Student: How does a small helical binder grip a surface that mixes greasy side chains, charges and strand backbone, when every polar group it covers must give up water? My target is the (S)-ureidoglycine aminohydrolase cupin domain-containing protein from Burkholderiaceae, and the minibinder has 82 residues.

Target: MEQLTFERICKIDPTQLQENMSYPADEMLITGKPKRISRPLVDFEPSRPGVGFWEAEVGAWKFVYPSNRNEIFHVLEGTFSLESETTPQTEFSKGDTGVIPAGFSGTLRVTEAVRKIYVLLT

Starting design: SIVSMIKSFSPEDRKEAFKLLEKLQKIARKMKKENPEITPAQIFYKFVDEYPEELFGLQYLLTKYFPAEDAENAIVEILRNV

Computed backbone of the complex, before any changes:
Amino acid sequence: MEQLTFERICKIDPTQLQENMSYPADEMLITGKPKRISRPLVDFEPSRPGVGFWEAEVGAWKFVYPSNRNEIFHVLEGTFSLESETTPQTEFSKGDTGVIPAGFSGTLRVTEAVRKIYVLLT
Amino acid sequence: SIVSMIKSFSPEDRKEAFKLLEKLQKIARKMKKENPEITPAQIFYKFVDEYPEELFGLQYLLTKYFPAEDAENAIVEILRNV
């Protein structure tokens, strides 16, 4: 299955994209057993942005975001929050746009099953 | 497994990833020897604080080929077996 590029006009249907499913490792899990699904449209490379869709069930886990890229996201459905020792809890819900900076280390809490579109860039 | 993931890399990336993996495993084994009660999560966060170049170097290589969530899970898994 071939990824799309930014070289031509296209209409994106997330349900047609490849799914990558995971659960948080037990050691990082805080609550629940949230399934996480990413649907990449364009893989990230240092010379071009990555783009895709992400969703998660209700739950909470600790994570460390990759250090080689930043994420801009827009929430399509649901509610989640991000927090760390240095960042107060920030809640995002449908219609919100946010940033996850490279190397962010903290907690993601999903209070309503969430879907977001994301863009990854340096 | 992280080994099977790394075997799928290009030869140059595979060589560098195995080098970083070996270094982090040696550090993890030393941490466990010095503190037998240390947990995999504690080791992971010590890597973030004390060995960021090695940890994020390996993470970078893994995320060239795999989703970030799979890469993190794979790293945490090797710490579970220290």
């Amino acid at each position: 299955m071939e990824q799309l590029t930014f070289e031509r006009i296209c209409k994106i249907d997330p349900t047609q994209l490849q799914e990558n499913m995971s659960y948080p490792a037990d050691e990082m899990l805080i609550t629940g057993k949230p399934k996480r699904i990413s649907r990449p449209l364009v893989d990230f490379e240092p010379s071009r942005p990555g783009v895709g869709f992400w969703e998660a069930e209700v739950g909470a886990w600790k994570f460390v975001y990759p250090s080689n890229r930043n994420e801009i996201f827009h929430v399509l459905e649901g509610t989640f929050s991000l927090e760390s020792e240095t960042t107060p809890q920030t809640e995002f819900s449908k219609g919100d746009t946010g940033v996850i900076p490279a190397g962010f280390s903290g907690t993601l809490r999903v209070t309503e099953a969430v879907r977001k579109i994301y863009v990854l860039l340096t | 497994s992280i080994v099977s993931m790394i075997k799928s890399f290009s030869p140059e990336d595979r060589k560098e990833a195995f080098k970083l993996l070996e270094k982090l495993q040696k550090i993890a084994r030393k941490m466990k020897k010095e503190n037998p009660e240390i947990t995999p999560a504690q080791i992971f966060y010590k890597f973030v604080d004390e060995y960021p170049e090695e940890l994020f170097g390996l993470q970078y290589l893994l995320t060239k080929y795999f989703p970030a969530e799979d890469a993190e899970n794979a790293i945490v898994e090797i710490l579970r077996n220290v």

Tutor: We can compare variants one by one with the working design, meaning the best so far. All structures and binding effects here come from computer models, and none is measured.

Student: Is the E72L variant worth pursuing for binding?

Tutor: No, it is predicted to bind far worse. Glu72, on binder helix 5, rests against target Phe63 and hydrogen-bonds to the backbone of Val64. Leucine cannot make that bond, which may be why the variant finds no reliable placement.

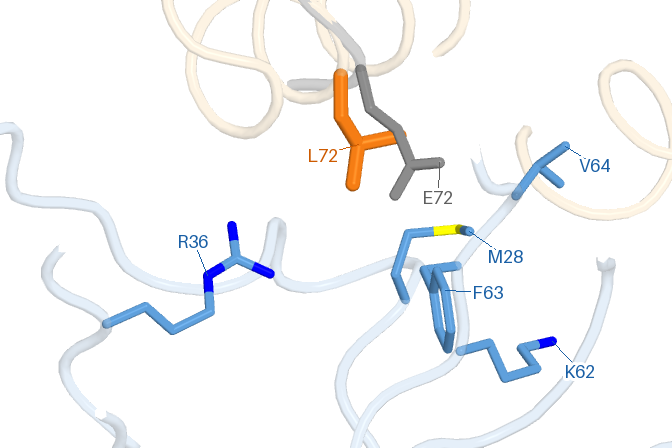
E72L overlaid on the earlier pose near target Phe63 and Val64, with the old side chain gray, the new one orange and target residues blue. The close-ups each come from a single predicted structure, whose polar contacts are dashed; only those that persist from model to model count as bonds in the text.

Student: My colleague thinks F44L/L55F binds more poorly than the working design. Is that true?

Tutor: No, predicted binding is stronger, and both edits carry forward. On helix 3, Leu44 keeps phenylalanine's contacts with target Met28 and Val64. On helix 4, Phe55 grazes Val64, where Leu55 has no steady contact. Binder Phe56 also gains target Gly103, while binder Tyr45 loses Met28. This pair alone cannot tell us which edit helps.

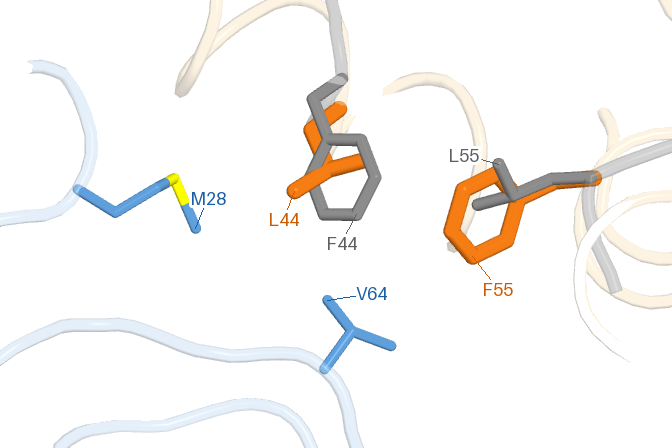
F44L/L55F beside target Met28 and Val64.

Student: Explain what T63L does to binding.

Tutor: It impairs predicted binding. Thr63, on helix 4, skims target Pro66, Asn68 and Arg69. Leucine presses on the first two, but binder Gln59 loses its bond to the target's Val64 backbone, and binder Pro67 and Ala68 lose their packing. The added bulk may displace its neighbours.

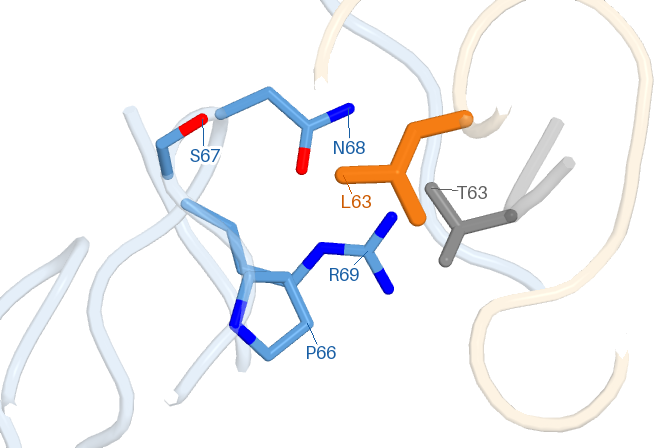
T63L beside target Pro66, Asn68 and Arg69.

Student: I only have budget for variants that improve binding. Does E69Q qualify?

Tutor: It doesn't; computed binding goes down. Glu69, on helix 5, forms a salt bridge with target Arg36 and hydrogen bonds with Ser22 and Trp54. Glutamine bonds to Ser22 and Arg36 but gives up the salt bridge and the Trp54 bond, suggesting that the charge matters.

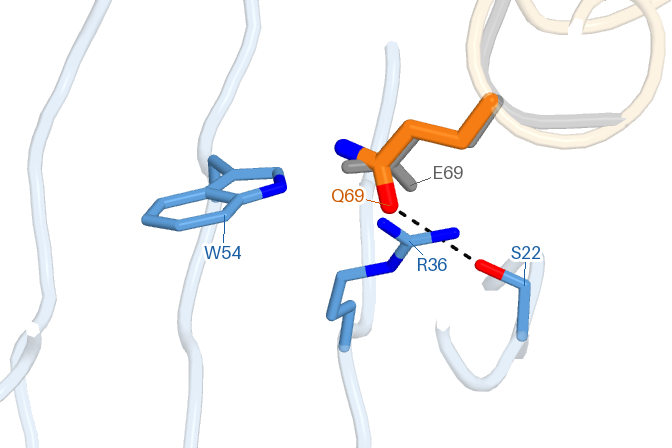
E69Q with target Ser22, Arg36 and Trp54.

Student: Is D70Q worth pursuing?

Tutor: Not for binding, which is predicted to stay about the same. Asp70, on helix 5, only brushes target Met21 and Ser22, and glutamine is similarly peripheral beside Asn20 and Met21. The working design keeps aspartate.

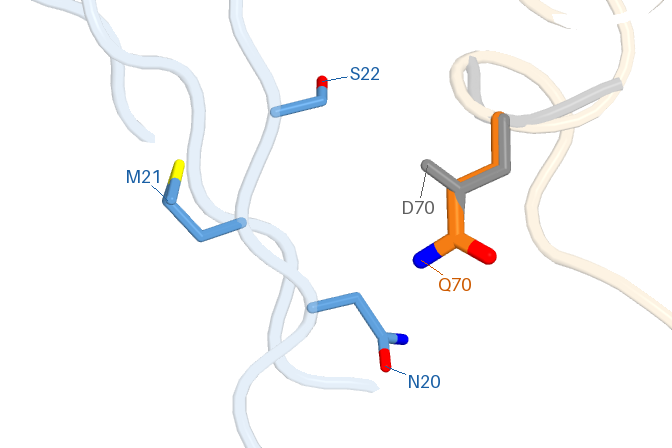
D70Q near target Asn20, Met21 and Ser22.

Student: Does R80Y weaken binding, as my colleague thinks?

Tutor: Yes, the predictions agree, and the loss is large. Arg80, on helix 5, lies against target Glu27 and forms a salt bridge with it. Neutral tyrosine cannot replace that pairing, and no dependable complex emerges.

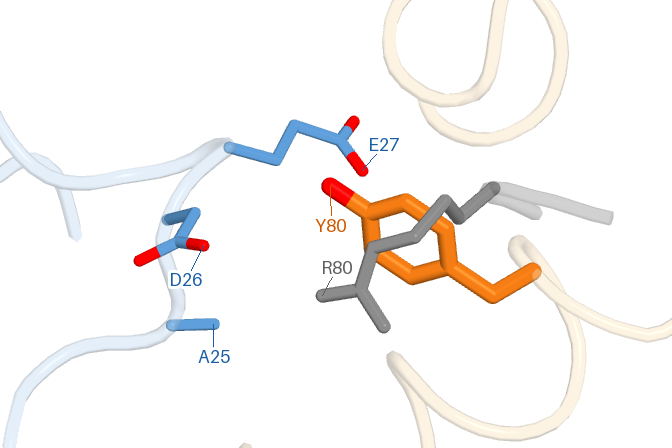
R80Y near target Ala25, Asp26 and Glu27.

Student: What does V48I/F56M do to binding?

Tutor: It greatly impairs modelled binding. Ile48, on helix 3, meets target Val64 as valine does. Phe56, on helix 4, spans target Val64, Ser67 and Gly103, whereas methionine retains only Ser67. Binder Leu44 loses Val64 too. Poorer coverage of that valine is a plausible cause, though the edits aren't separated.

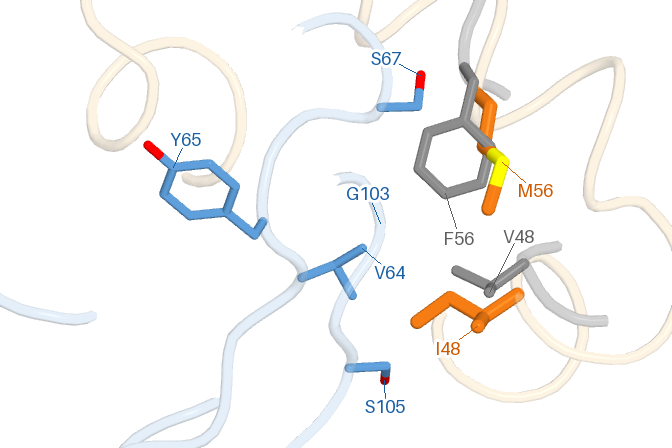
V48I/F56M with target Val64, Ser67 and Gly103.

Student: Does E72V qualify for my budget?

Tutor: It doesn't; expected binding falls sharply, with no convincing placement. Like leucine, valine lacks the oxygen atoms that let binder Glu72 bond to the target's Val64 backbone. A smaller hydrophobic group apparently does nothing to solve that.

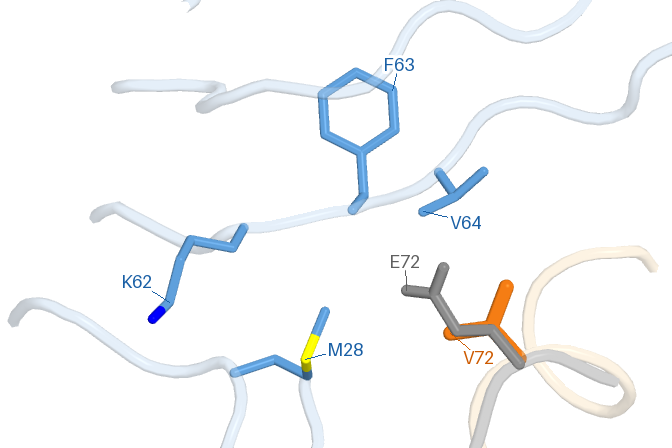
E72V overlaid on the earlier pose near target Phe63 and Val64.

Student: Is L44F worth pursuing for binding?

Tutor: Yes, it is predicted to bind better and becomes the working design. Both side chains contact target Met28 and Val64, but the ring may fill the space more fully, and binder Tyr45 regains Met28. Only L55F now differs from the start, so it earns the credit for the earlier gain.

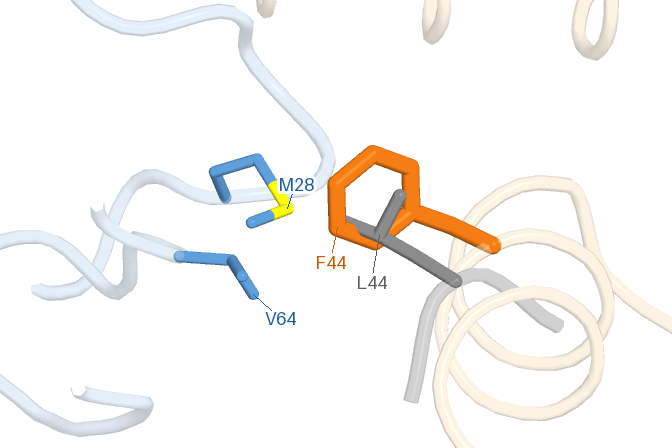
L44F beside target Met28 and Val64.

Student: My colleague expects V48S to bind more poorly. What is your opinion?

Tutor: The prediction sides with your colleague. Binder Val48 only grazes target Val64 in this design, and serine actually makes fuller contact, so the contacts don't explain the loss. A hydroxyl may be unwelcome among nonpolar neighbours.

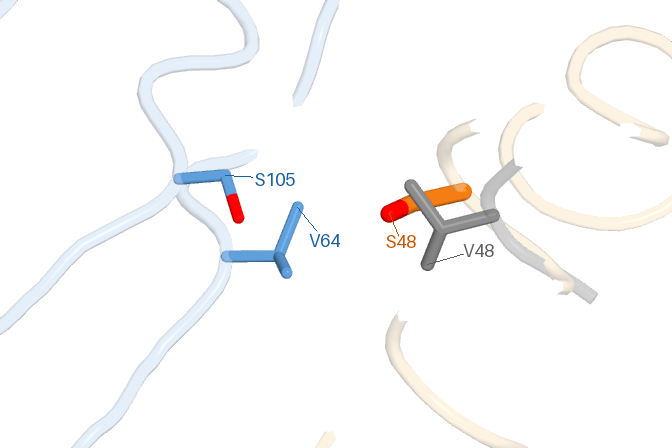
V48S near target Val64 and Ser105.

Student: Explain the effect of E69D/V76L.

Tutor: It impairs computed binding. Binder Asp69 preserves the salt bridge to target Arg36 and the bond to Trp54. Further along helix 5, Val76 touches target Ala25, Glu27 and Met28, while leucine misses Glu27. Binder Gln59 also loses its bond to the target's Ser67 backbone. Either the shorter acid or the larger hydrophobe could be shifting the fit.

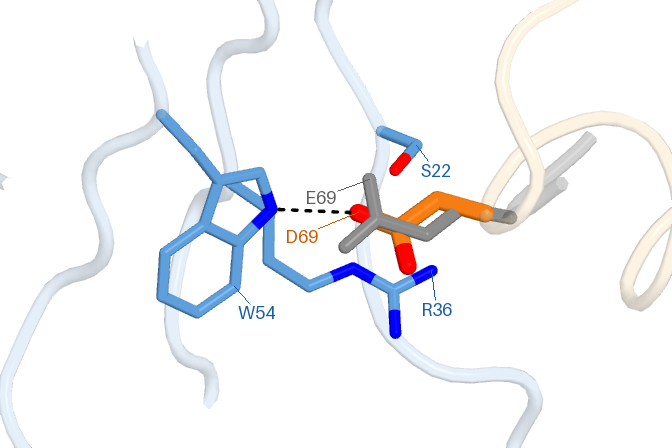
E69D with target Ser22, Arg36 and Trp54.

Student: Would Y60N earn a place in my budget?

Tutor: It would; predicted binding goes up, and the edit joins the working design. Tyr60, on helix 4, simply leans on target Asn68. Asparagine keeps that contact and hydrogen-bonds to both the backbone and side chain of target Ser67. Binder Thr63 gains a bond to target Arg69, although binder Gln59 gives up its Ser67 bond. A compact amide, able to donate and accept hydrogen bonds, seems well suited to this polar loop.

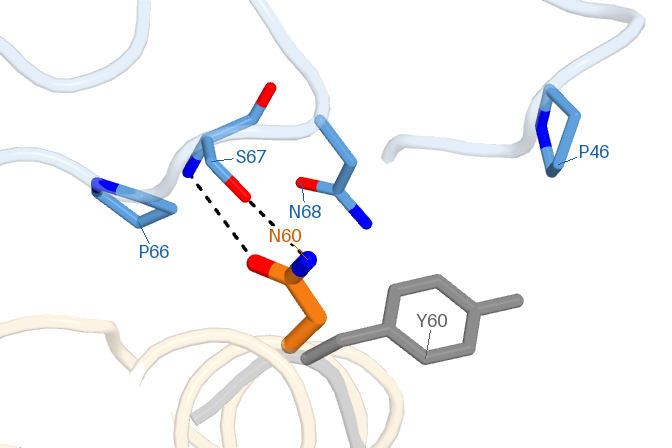
Y60N beside target Pro66, Ser67 and Asn68.

Student: Is E72L worth pursuing in this new background?

Tutor: No, it is again predicted to bind far worse, without a trustworthy placement. Improvements elsewhere apparently cannot replace the hold of binder Glu72 on target Phe63 and the Val64 backbone.

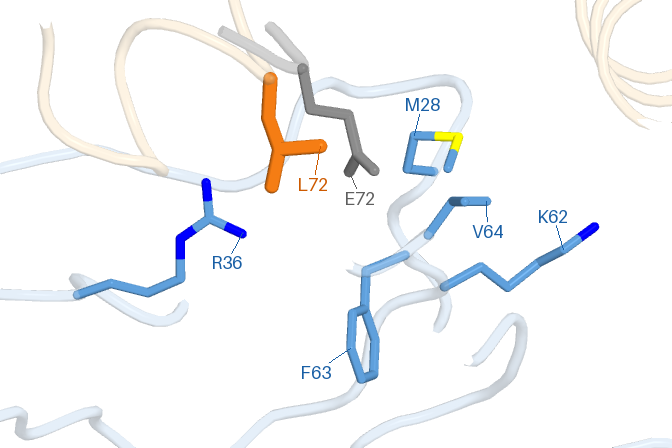
E72L overlaid on the earlier pose near target Lys62, Phe63 and Val64.

Student: Is my colleague right that Q59F/E72I binds more poorly than the working design?

Tutor: Yes, much more poorly in the model, with no clear binding arrangement. Gln59, on helix 4, sits against target Pro66 and, like binder Glu72, bonds to the target's Val64 backbone. Neither replacement can make such a bond. Since other edits at position 72 are so damaging alone, we cannot judge the share due to Q59F.

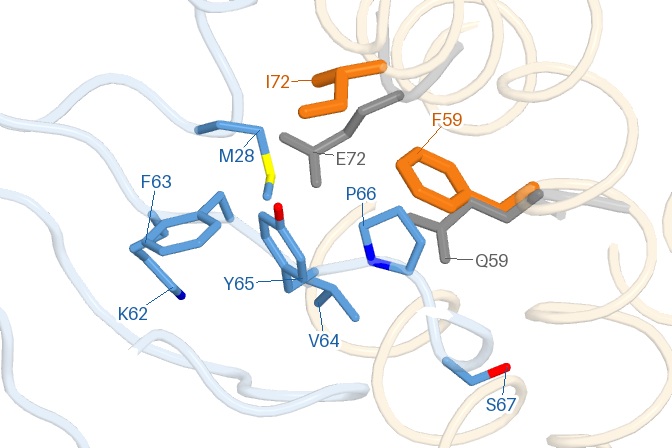
Q59F/E72I overlaid on the earlier pose near target Phe63, Val64 and Pro66.

Student: What does F55Y/F56L do to binding?

Tutor: It severely impairs predicted binding. Both binder phenylalanines now rest on target Val64. Tyr55 scarcely reaches it, and Leu56 loses Val64 and Gly103, keeping only Ser67. Binder Asn60 also loses its bond to the target backbone. Both variants that replace Phe56 thus lose packing on Val64, hinting that this ring matters, but each carries another edit.

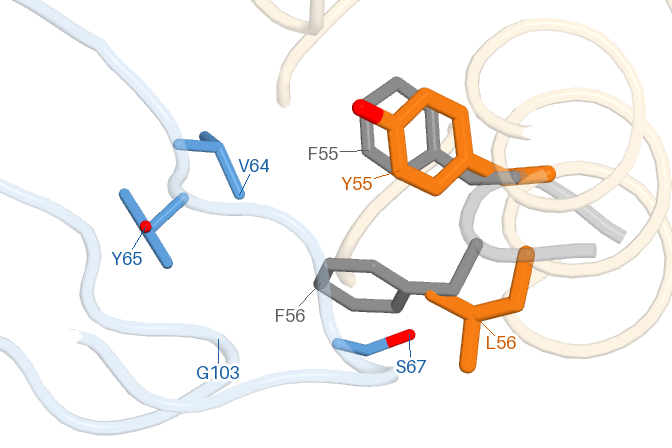
F55Y/F56L with target Val64, Ser67 and Gly103.

Student: Does A41N/Q59V qualify for the budget?

Tutor: It doesn't; computed binding drops steeply, and the placement is uncertain. Ala41, on helix 3, lightly touches target Glu27, so asparagine might crowd that spot. Valine cannot reproduce the bond from binder Gln59 to the target's Val64 backbone. Either edit, or both, could be responsible.

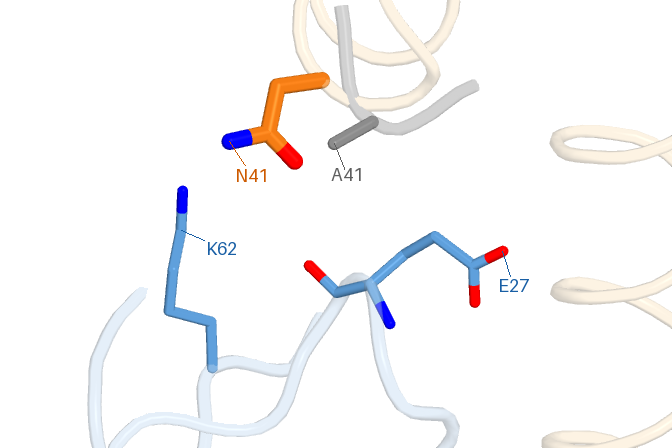
A41N overlaid on the earlier pose near target Glu27 and Lys62.

Student: Is F44Y/T63D worth pursuing?

Tutor: No, it is expected to bind far worse. Binder Tyr44 still meets target Met28 and Val64, and binder Asp63 turns the hydrogen bond with target Arg69 into a salt bridge. Binder Gln59 slips off target Pro66, but that hardly explains so large a loss. Stripping water from the new hydroxyl or carboxylate may cost more than it returns.

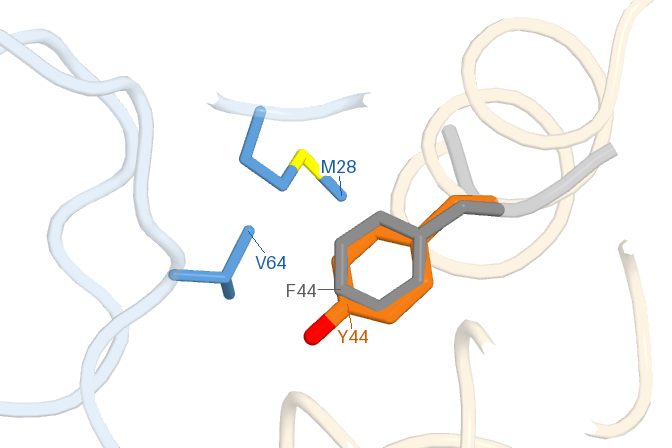
F44Y beside target Met28 and Val64.

Student: My colleague suspects that Y45F binds more poorly. Is that so?

Tutor: No, predicted binding is comparable. Either ring at this helix 3 position contacts target Met28, Lys62 and Val64, so the hydroxyl appears dispensable. The working design keeps Tyr45.

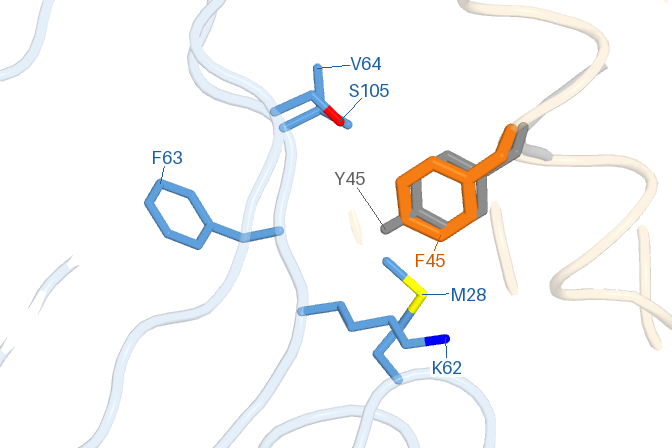
Y45F with target Met28, Lys62 and Val64.

Student: Explain what E69Y does to binding.

Tutor: It greatly impairs modelled binding and leaves no credible complex. Binder Glu69 pairs with target Arg36 and bonds to Trp54. Tyrosine removes the charge, as glutamine does, and its bulk may account for the heavier penalty.

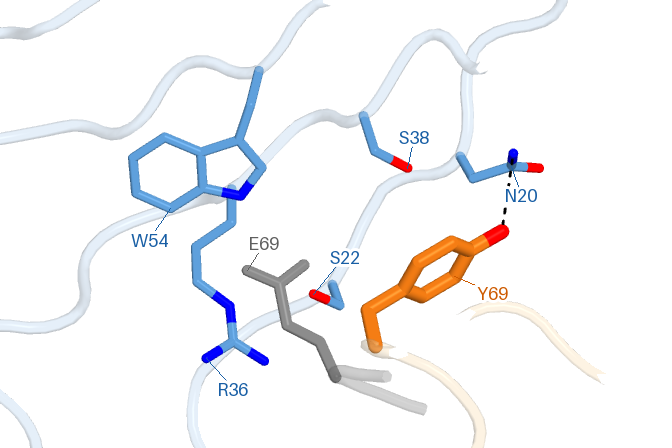
E69Y near target Ser22, Arg36 and Trp54.

Student: Which design is best overall?

Tutor: The one carrying L55F/Y60N. It is predicted to bind far better than the start, with a confidently modelled interface.

Final design: SIVSMIKSFSPEDRKEAFKLLEKLQKIARKMKKENPEITPAQIFYKFVDEYPEEFFGLQNLLTKYFPAEDAENAIVEILRNV

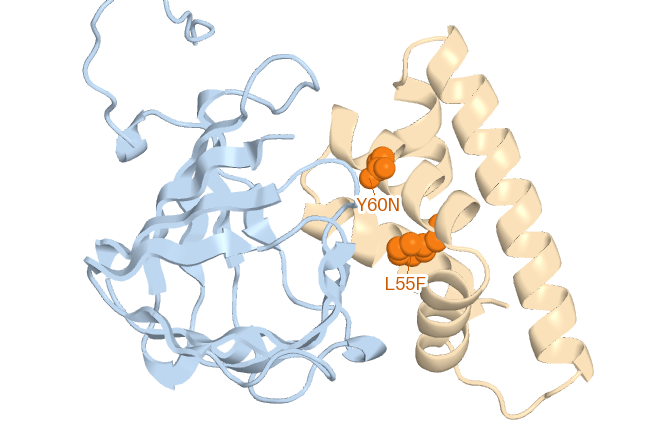
The whole final complex, with the target pale blue, the binder pale orange and the L55F/Y60N side chains as orange spheres.

Student: So what does this target want from a binder?

Tutor: The predictions favor a nonpolar cover over target Met28 and Val64. The binder supplies it with phenylalanines at 44, 55 and 56, tyrosine or phenylalanine at 45, and valines at 48 and 76, though the evidence for 56 and 76 comes from paired edits.

Around that cover, they favor polar side chains with specific partners. Binder Glu72 and Gln59 bond to the target's Val64 backbone, with the clearer case for Glu72, and binder Asn60 engages target Ser67. Binder Asn73 bonds to the backbone of target Tyr23 and Ala25, but no variant tests it. For the charges, they favor binder Glu69 facing target Arg36 and binder Arg80 facing target Glu27.

They disfavor replacing those charged side chains with hydrophobic or aromatic ones, neutralizing position 69, and putting leucine at 44 or 63 or serine at 48. Judge any new contact together with what its neighbours lose.